Side-chain changes in an antibody Fv directed at a Sphingomonas STAS/SEC14 domain

The target was a STAS/SEC14 domain-containing protein from Sphingomonas: MYSITTEPARKLVRLKLMGMLSREQVAALYHEEHLAIRAMHCRPGDHLCIVDLTECPLQLQDVANAFQLGIKSDAKAKRLAMFTGQALGRMQARRIARERDEVMIFERREEAEAWLFADEARSAA

The starting Fv, with heavy chain (HC) and light chain (LC) each numbered sequentially, was: VH: EVQLVESGGGVVQPGRSLRLSCAASGFTISDSDMHWVRQAPGRGLEWVAVISVIFDVQHYVDSVKGRFTISRDNSKNTLYLQMNSLRAEDTAVYFCASINLLDPENFDYWGQGTLVTVSS VL: DIQMTQSPSSLSASVGDRVTITCRASQSGISIVNWYQQKPGKAPNLLIFAFSDLQSGVPSRFSGSGSGTEFTLTISSLQPEDFAAYYCLQLTASQNTFGQGTRLEIK

In silico complex, binder last:
């Protein structure tokens, strides 16, 4: 299962992954992400993305491969942060995203958010 | 130059089958969401089916589910619509279209259409 | 299923008039709305993508707006070549739905 929400004023996509996913759910997730990016009028490199993996167990290899294929078709984010407290989850995420240099993987939400929203913190100061 | 050319339309009796083809040139159909859209004579546009660039996932309008199958042959750069158990209400001009959400330039491409007439 | 209710279904107008066409979606969600023009015997042409973005080569008299469930196409000063049929299209992850269309005719 997954959830996707947007904050257009921040050009932000929020994803949460929960439990074991199917290939069909991965496809729907990427399609919704592309729609969200287009609906925010983002060009490549404009949007931010945060992925909550805290309730996401290791996925089976065919689902991990599906994510890897979907990333090749995805519009590049300005920054994309993922977080989970599970070391094996972070390893799987790094393998999936290894060809995307705008992606960072964190242990905690606070670290992910600090990195992702660094420009807003600088502007507010 | 991008072209989409539909073929395979014709006159057919109810309950029969047709296969439509859409030959693409000037772009690679595996890089795009590919659609079939139909228009009955004197009527509006109706979306029929899509095959997504993401894992070739297929979706259909309810009225054709179980009867129509969208597919593509990437080696021939060709989109297909297999239409089984045809009904009179399937009579329309069928357009092939590329509506690609991933294209940063937002180009749509459409064919000229092929006519399918289902009548006794 | 998502329904797109387009209004008006037909409209008579004169060159120079301002014309507004509306589409209402039966549901909200993550989607985009495109606008198309179709002339008799021709394939549709994209005018507006993603609610308000003008397609390259389309005159600036065309504009789109809207959010949530209500969307509009506006022609600010009608030209002779604008007499055509117009359609909205809502794109979602699983369903794509055209409005019923609007025929724009010369008065």
């Amino acid at each position: 299962m997954y959830s996707i929400t947007t904050e257009p004023a921040r050009k932000l996509v929020r994803l949460k992954l929960m439990g074991m996913l199917s290939r069909e759910q991965v496809a729907a997730l990427y399609h919704e992400e592309h729609l969200a990016i287009r609906a925010m009028h983002c060009r490549p490199g404009d949007h931010l993305c945060i992925v909550d993996l805290t309730e996401c167990p290791l996925q089976l290899q065919d689902v991990a491969n599906a994510f890897q294929l979907g990333i090749k078709s995805d519009a590049k984010a300005k920054r994309l942060a993922m977080f989970t407290g599970q070391a094996l989850g972070r390893m799987q995420a790094r393998r999936i995203a290894r060809e995307r240099d705008e992606v960072m993987i964190f242990e905690r939400r606070e670290e992910a958010e600090a990195w992702l929203f660094a420009d807003e913190a600088r502007s507010a100061a | 130059e991008v072209q989409l050319v539909e073929s395979g339309g014709g006159v057919v009796q109810p309950g029969r089958s047709l296969r439509l083809s859409c030959a693409a040139s000037g772009f690679t159909i595996s890089d795009s969401d590919m659609h079939w859209v139909r228009q009955a004579p004197g009527r509006g546009l109706e979306w029929v089916a899509v095959i997504s660039v993401i894992f070739d996932v297929q979706h259909y309008v309810d009225s054709v589910k179980g009867r129509f199958t969208i597919s593509r042959d990437n080696s021939k750069n060709t989109l297909y619509l297999q239409m089984n158990s045809l009904r009179a209400e399937d009579t329309a001009v069928y357009f092939c279209a590329s509506i690609n959400l991933l294209d940063p330039e937002n180009f749509d491409y459409w064919g000229q259409g092929t006519l399918v007439t289902v009548s006794s | 299923d998502i329904q797109m209710t387009q209004s008006p279904s037909s409209l008579s107008a004169s060159v120079g008039d301002r014309v507004t066409i509306t589409c209402r979606a039966s549901q909200s969600g993550i989607s985009i709305v495109n606008w198309y023009q179709q002339k008799p015997g021709k394939a549709p042409n994209l005018l507006i993508f993603a609610f308000s973005d003008l397609q390259s080569g389309v005159p600036s008299r065309f504009s789109g707006s809207g959010s949530g469930t209500e969307f509009t196409l506006t022609i600010s000063s009608l030209q002779p070549e604008d007499f055509a049929a117009y359609y909205c299209l809502q794109l979602t992850a699983s369903q794509n739905t055209f409005g019923q269309g609007t025929r724009l005719e010369i008065k």

All structures and binding outcomes described here were computed, and none was measured.

The first variant, HC Leu102Pro, replaced a CDR-H3 leucine that rested against His34 in a target helix. It was predicted to bind far more weakly than the starting design, which remained the reference. No reliable binding arrangement emerged, so its contacts could not be assessed. Proline shortens the side chain and constrains the backbone, and either effect may have upset the loop's fit.

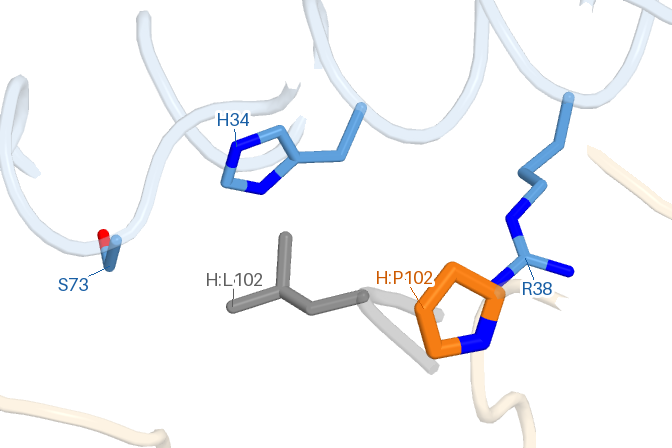
HC Leu102Pro laid onto the reference pose near target His34, Arg38 and Ser73, with the old side chain gray, the new one orange and target residues blue. Throughout, dashed lines are the polar contacts of just the one model drawn; the text goes by what most predictions agree on, which may be fewer bonds.

HC Asp33Gln + Leu102Phe altered the same leucine together with a CDR-H1 aspartate that grazed target His31. Predicted binding was much weaker, and the pair was discarded. The position of the Fv on the target was again uncertain. An aromatic ring may have been too bulky beside His34, but the loss of the aspartate could equally have been responsible.

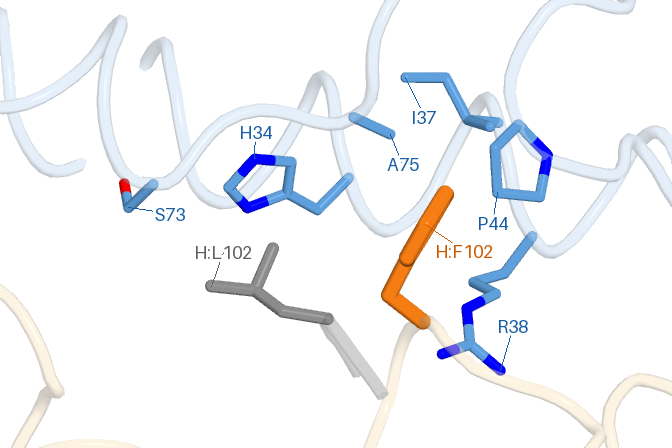
HC Leu102Phe laid onto the reference pose, with target residues including His34, Ile37 and Arg38.

LC Phe51Ile exchanged a CDR-L2 ring that lay against target Ala39 for a branched aliphatic group. The change was predicted to diminish binding and was not kept. Ile51 made no lasting contact, and the hydrogen bonds from HC Asn106 and the HC Asp103 backbone to target Arg38 disappeared. The longer, flatter phenylalanine probably reached a surface that isoleucine could not.

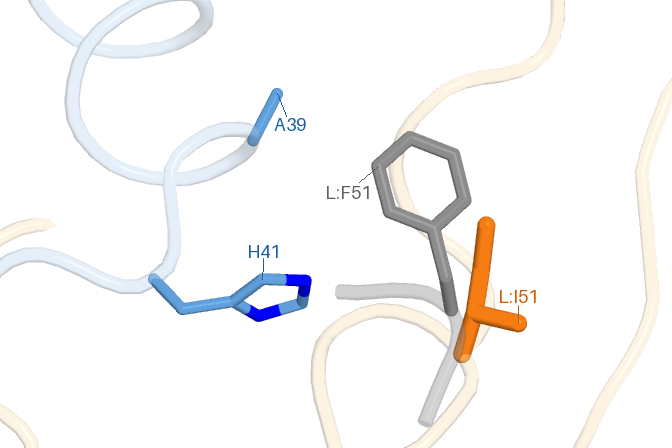
LC Phe51Ile beside target Ala39 and His41.

HC Asp103Glu + LC Ala93Val involved both CDR3 loops. Asp103 had hydrogen-bonded to target Arg38 through its backbone, while Ala93 had touched target His31. This variant was predicted to bind more tightly and became the reference. Glu103 had no persistent contact, whereas Val93 met Ala28, His31 and Glu32. Broader coverage of this helix offered a plausible explanation, although the pair alone could not assign the credit.

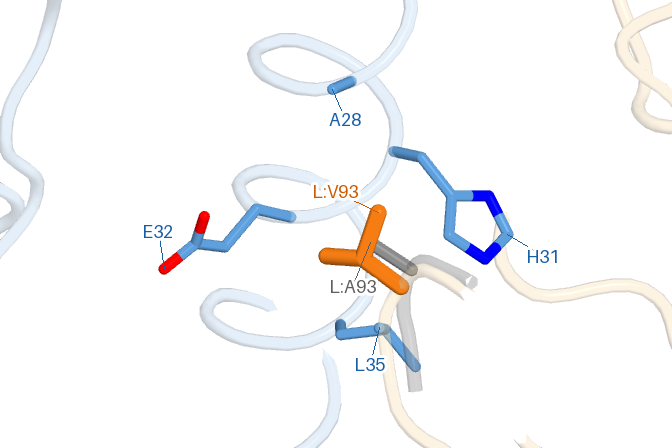
LC Ala93Val with target Ala28, His31, Glu32 and Leu35.

LC Val93Ala removed the two methyl groups of the valine touching those three residues, leaving HC Glu103 in place. Predicted binding was weaker, so valine stayed. Alanine retained only the contact with Glu32. This reversal isolated a contribution from Val93, most likely through its nonpolar contact with Ala28 and the His31 ring.

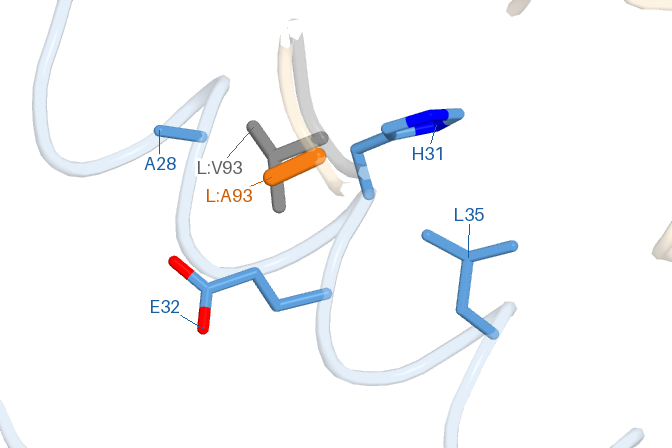
LC Val93Ala with target Ala28, His31, Glu32 and Leu35.

HC Ile54Met + Phe55Met changed two adjacent CDR-H2 residues. In the reference, Ile54 contacted target Leu69 and Ser73, and Phe55 covered Ala27, Tyr30, Ala66, Leu69 and Gly70. The pair was predicted to diminish binding sharply and was rejected. Both methionines still reached the target, Met54 at Ala27, Tyr30, His34 and Gly70, and Met55 at Val26, Ala27, Ala66 and Leu69. Contact alone was evidently insufficient. This largely hydrophobic surface between two helices may suit more rigid side chains, though neither change was examined separately.

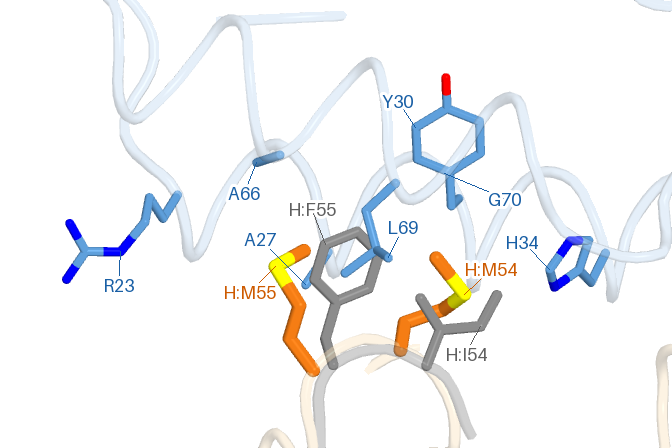
HC Ile54Met + Phe55Met with target residues including Ala27, Tyr30, Ala66 and Leu69.

In HC Leu101Gly + LC Leu91Ala, two leucines were truncated. The first, in CDR-H3, lay across target His34, Leu35 and Arg38, and the second, in CDR-L3, only brushed Leu35. The variant was predicted to bind much more weakly and was set aside. It yielded no dependable model of the complex, possibly because too much nonpolar surface had been withdrawn from around Leu35.

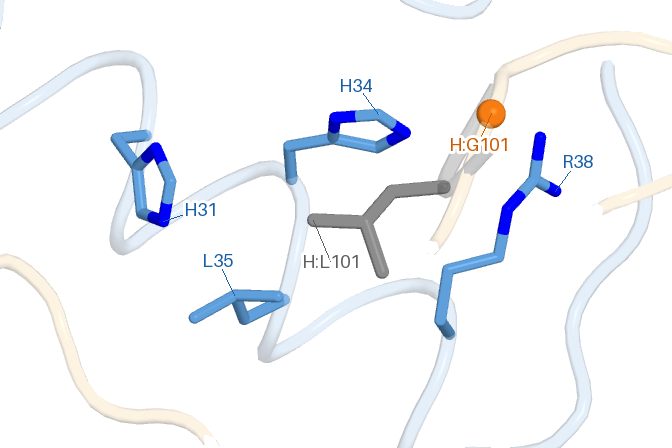
HC Leu101Gly, from the double variant, with target His31, His34, Leu35 and Arg38.

HC Leu101Gly was then made alone, removing the side chain that spanned those same three target residues. Predicted binding was again far weaker, and the reference stood. The complex could not be placed with confidence even with LC Leu91 intact, so this change sufficed for a large loss. Leu101 probably anchored the loop on the helix, and glycine may also have loosened the backbone.

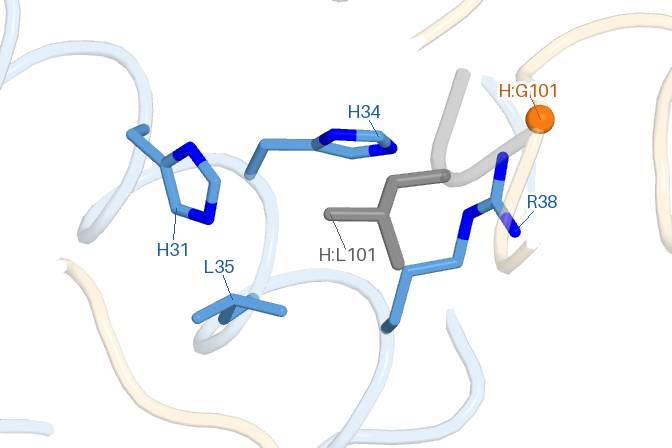
HC Leu101Gly as a single change, with target His31, His34, Leu35 and Arg38.

LC Gln95Pro affected a CDR-L3 residue with no sustained target contact. It was predicted to diminish binding and was dropped. Proline made no such contact either. Elsewhere, HC Ile54 moved from target Leu69 and Ser73 to Ala27, Tyr30 and His31, and HC Phe55 lost Tyr30. These shifts did not clearly explain the result, and an effect on loop shape remained conjecture.

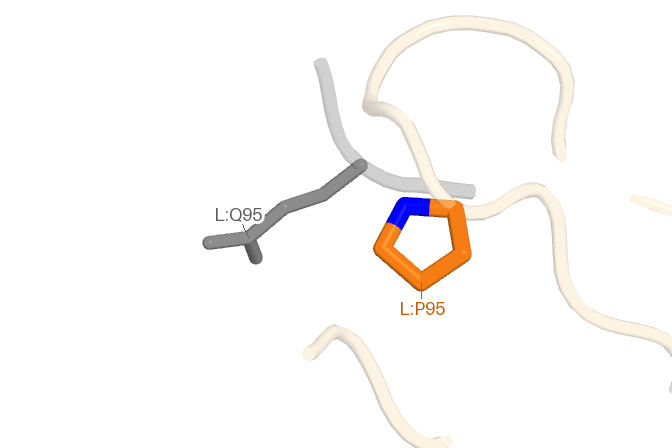
LC Gln95Pro, with no target residue near enough to be drawn.

HC Glu103Asp + Asn106Asp altered two CDR-H3 residues, neither of which consistently touched the target in the reference. The variant was predicted to bind more weakly, and neither change was retained. Asp103 contacted target Pro44, Asp106 stayed unengaged, and the CDR-H2 contacts shifted again. The added negative charge found no salt-bridge partner despite the arginines at this site, but the cause of the loss was unresolved.

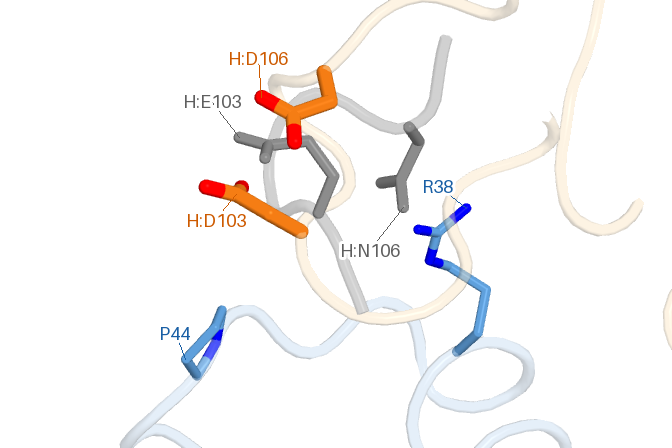
HC Glu103Asp + Asn106Asp near target Arg38 and Pro44.

LC Asp53Gly removed a CDR-L2 side chain that both contacted and hydrogen-bonded to His41 in a target loop. The change was predicted to boost binding and entered the reference. Glycine only grazed His41. The hydrogen bond may not have repaid the cost of stripping water from a carboxylate, or glycine may have let the loop settle differently. HC Ile54 also moved to Ala27, Tyr30 and His31, but the same shift had accompanied the weaker prediction for LC Gln95Pro and was therefore a poor explanation.

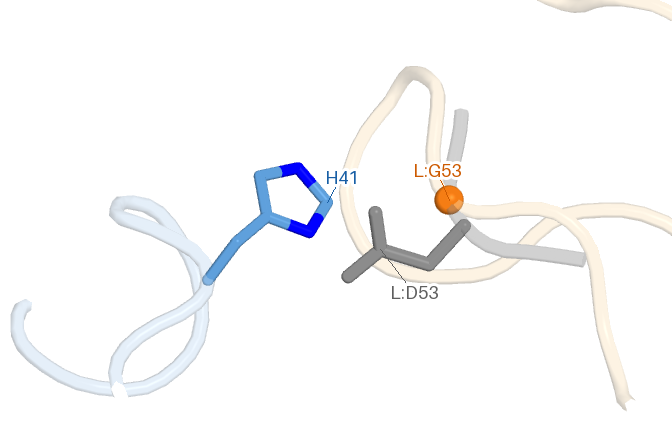
LC Asp53Gly beside target His41.

HC Leu101Met put an unbranched side chain in place of the leucine, which now contacted target His34 and Leu35. Predicted binding was weaker, and leucine was kept. Methionine touched Leu35 and Arg38 but not His34, while HC Pro104 gained target Cys42 and HC Phe107 lost Arg38. Taken with the glycine result, this suggested that the site favored both the bulk and the branched shape of leucine.

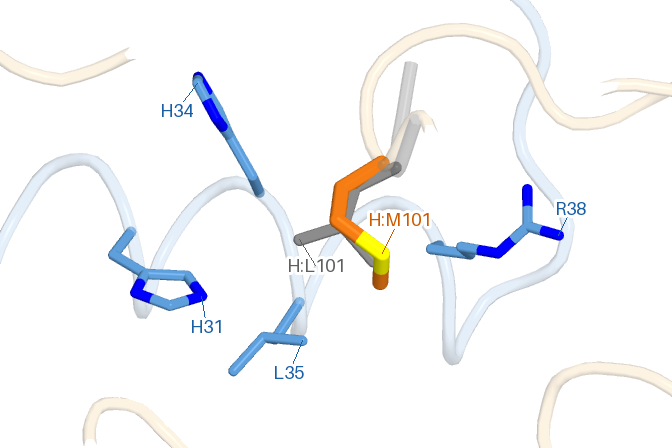
HC Leu101Met with target His31, His34, Leu35 and Arg38.

HC Ser52Leu enlarged a CDR-H2 residue that had made only marginal contact with target His31. The variant was predicted to bind more tightly and became the reference. Leu52 settled against His31, probably filling space that the small, polar serine had left open. HC Leu101 regained Arg38, the HC Pro104 backbone hydrogen-bonded to that arginine, and LC Leu91 engaged Leu35. In exchange, HC Phe107 lost Arg38, and LC Val93 lost both its Glu32 contact and a backbone hydrogen bond to His31.

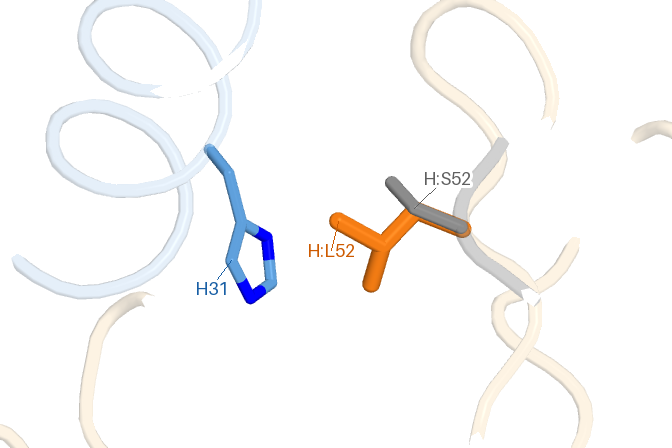
HC Ser52Leu beside target His31.

LC Thr92Gly removed a CDR-L3 side chain that lightly touched target His31 and Leu35. Predicted binding was essentially unchanged, and threonine remained. The glycine backbone hydrogen-bonded to His31 and HC Ile54 gained His34, while LC Val93 traded His31 for Glu32, LC Leu91 lost Leu35 and HC Pro104 no longer lay against Arg38. The gains and losses may simply have cancelled.

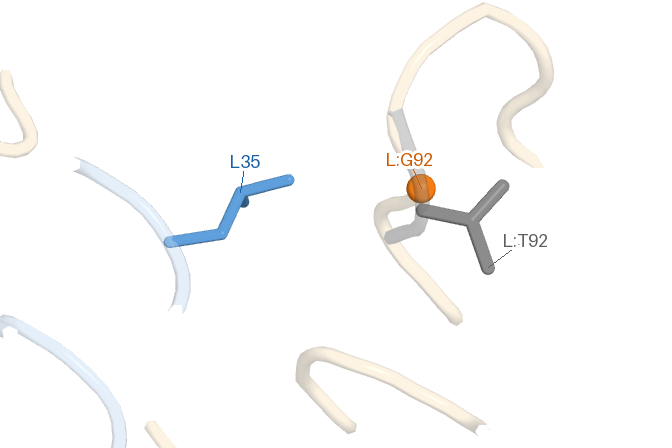
LC Thr92Gly near target Leu35.

HC Asp33Ser + LC Val93Ile changed the aspartate that skimmed target His31 and the valine that contacted Ala28 and His31. The pair was predicted to diminish binding greatly and was not adopted. Ser33 had no stable contact, Ile93 kept only Ala28, and HC Pro104 stopped resting against Arg38. Isoleucine may have been too large here. However, both variants lacking Asp33 had fared very poorly, so a supporting role for that residue was also possible, although it was never changed alone.

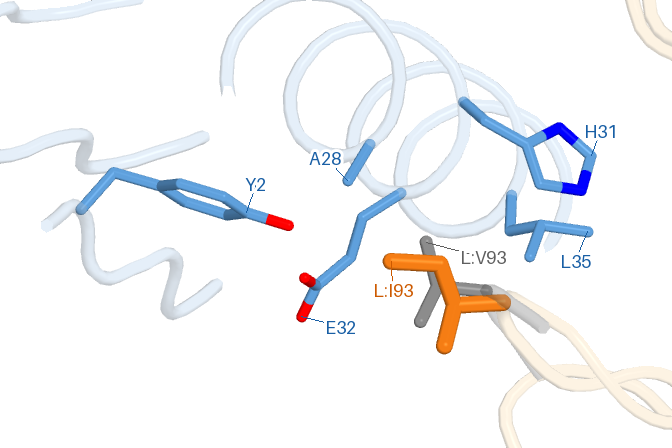
LC Val93Ile with target residues including Ala28, His31, Glu32 and Leu35.

The best design overall thus carried HC Ser52Leu + Asp103Glu and LC Asp53Gly + Ala93Val. It was predicted to bind far more tightly than the starting Fv, with a confidently modelled interface, and its sequence was: VH: EVQLVESGGGVVQPGRSLRLSCAASGFTISDSDMHWVRQAPGRGLEWVAVILVIFDVQHYVDSVKGRFTISRDNSKNTLYLQMNSLRAEDTAVYFCASINLLEPENFDYWGQGTLVTVSS VL: DIQMTQSPSSLSASVGDRVTITCRASQSGISIVNWYQQKPGKAPNLLIFAFSGLQSGVPSRFSGSGSGTEFTLTISSLQPEDFAAYYCLQLTVSQNTFGQGTRLEIK

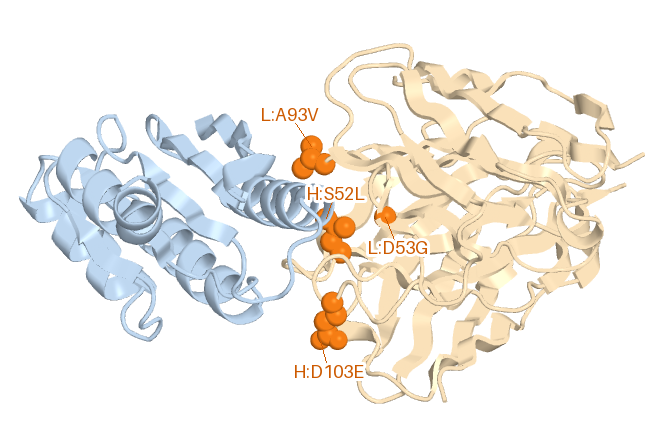
The final complex, with the target pale blue, the Fv pale orange and side chains differing from the start shown as orange spheres.

Overall, the predictions favored well-fitted nonpolar side chains along the target helix running from Ala27 to Ala39. They favored leucine at HC 101 across His34, Leu35 and Arg38, leucine at HC 102 beside His34, and leucine at HC 52 and valine at LC 93 against His31. HC Ile54 and Phe55 were preferred over a pair of methionines on the surface formed by Ala27, Tyr30, Ala66 and Leu69. Near Ala39 and His41, phenylalanine was preferred at LC 51 and glycine at LC 53.

In the final model, polar contacts gathered around the end of that helix and the following loop. The HC Pro104 and LC Ala50 backbones hydrogen-bonded to Arg38 and His41, respectively, and HC Glu105 formed a salt bridge with Arg43, though these positions were never varied. The predictions argued against truncating HC Leu101 or replacing it with methionine, against proline at HC 102 or LC 95, and, less conclusively, against replacing HC Asp33 or adding an unpaired charge to CDR-H3.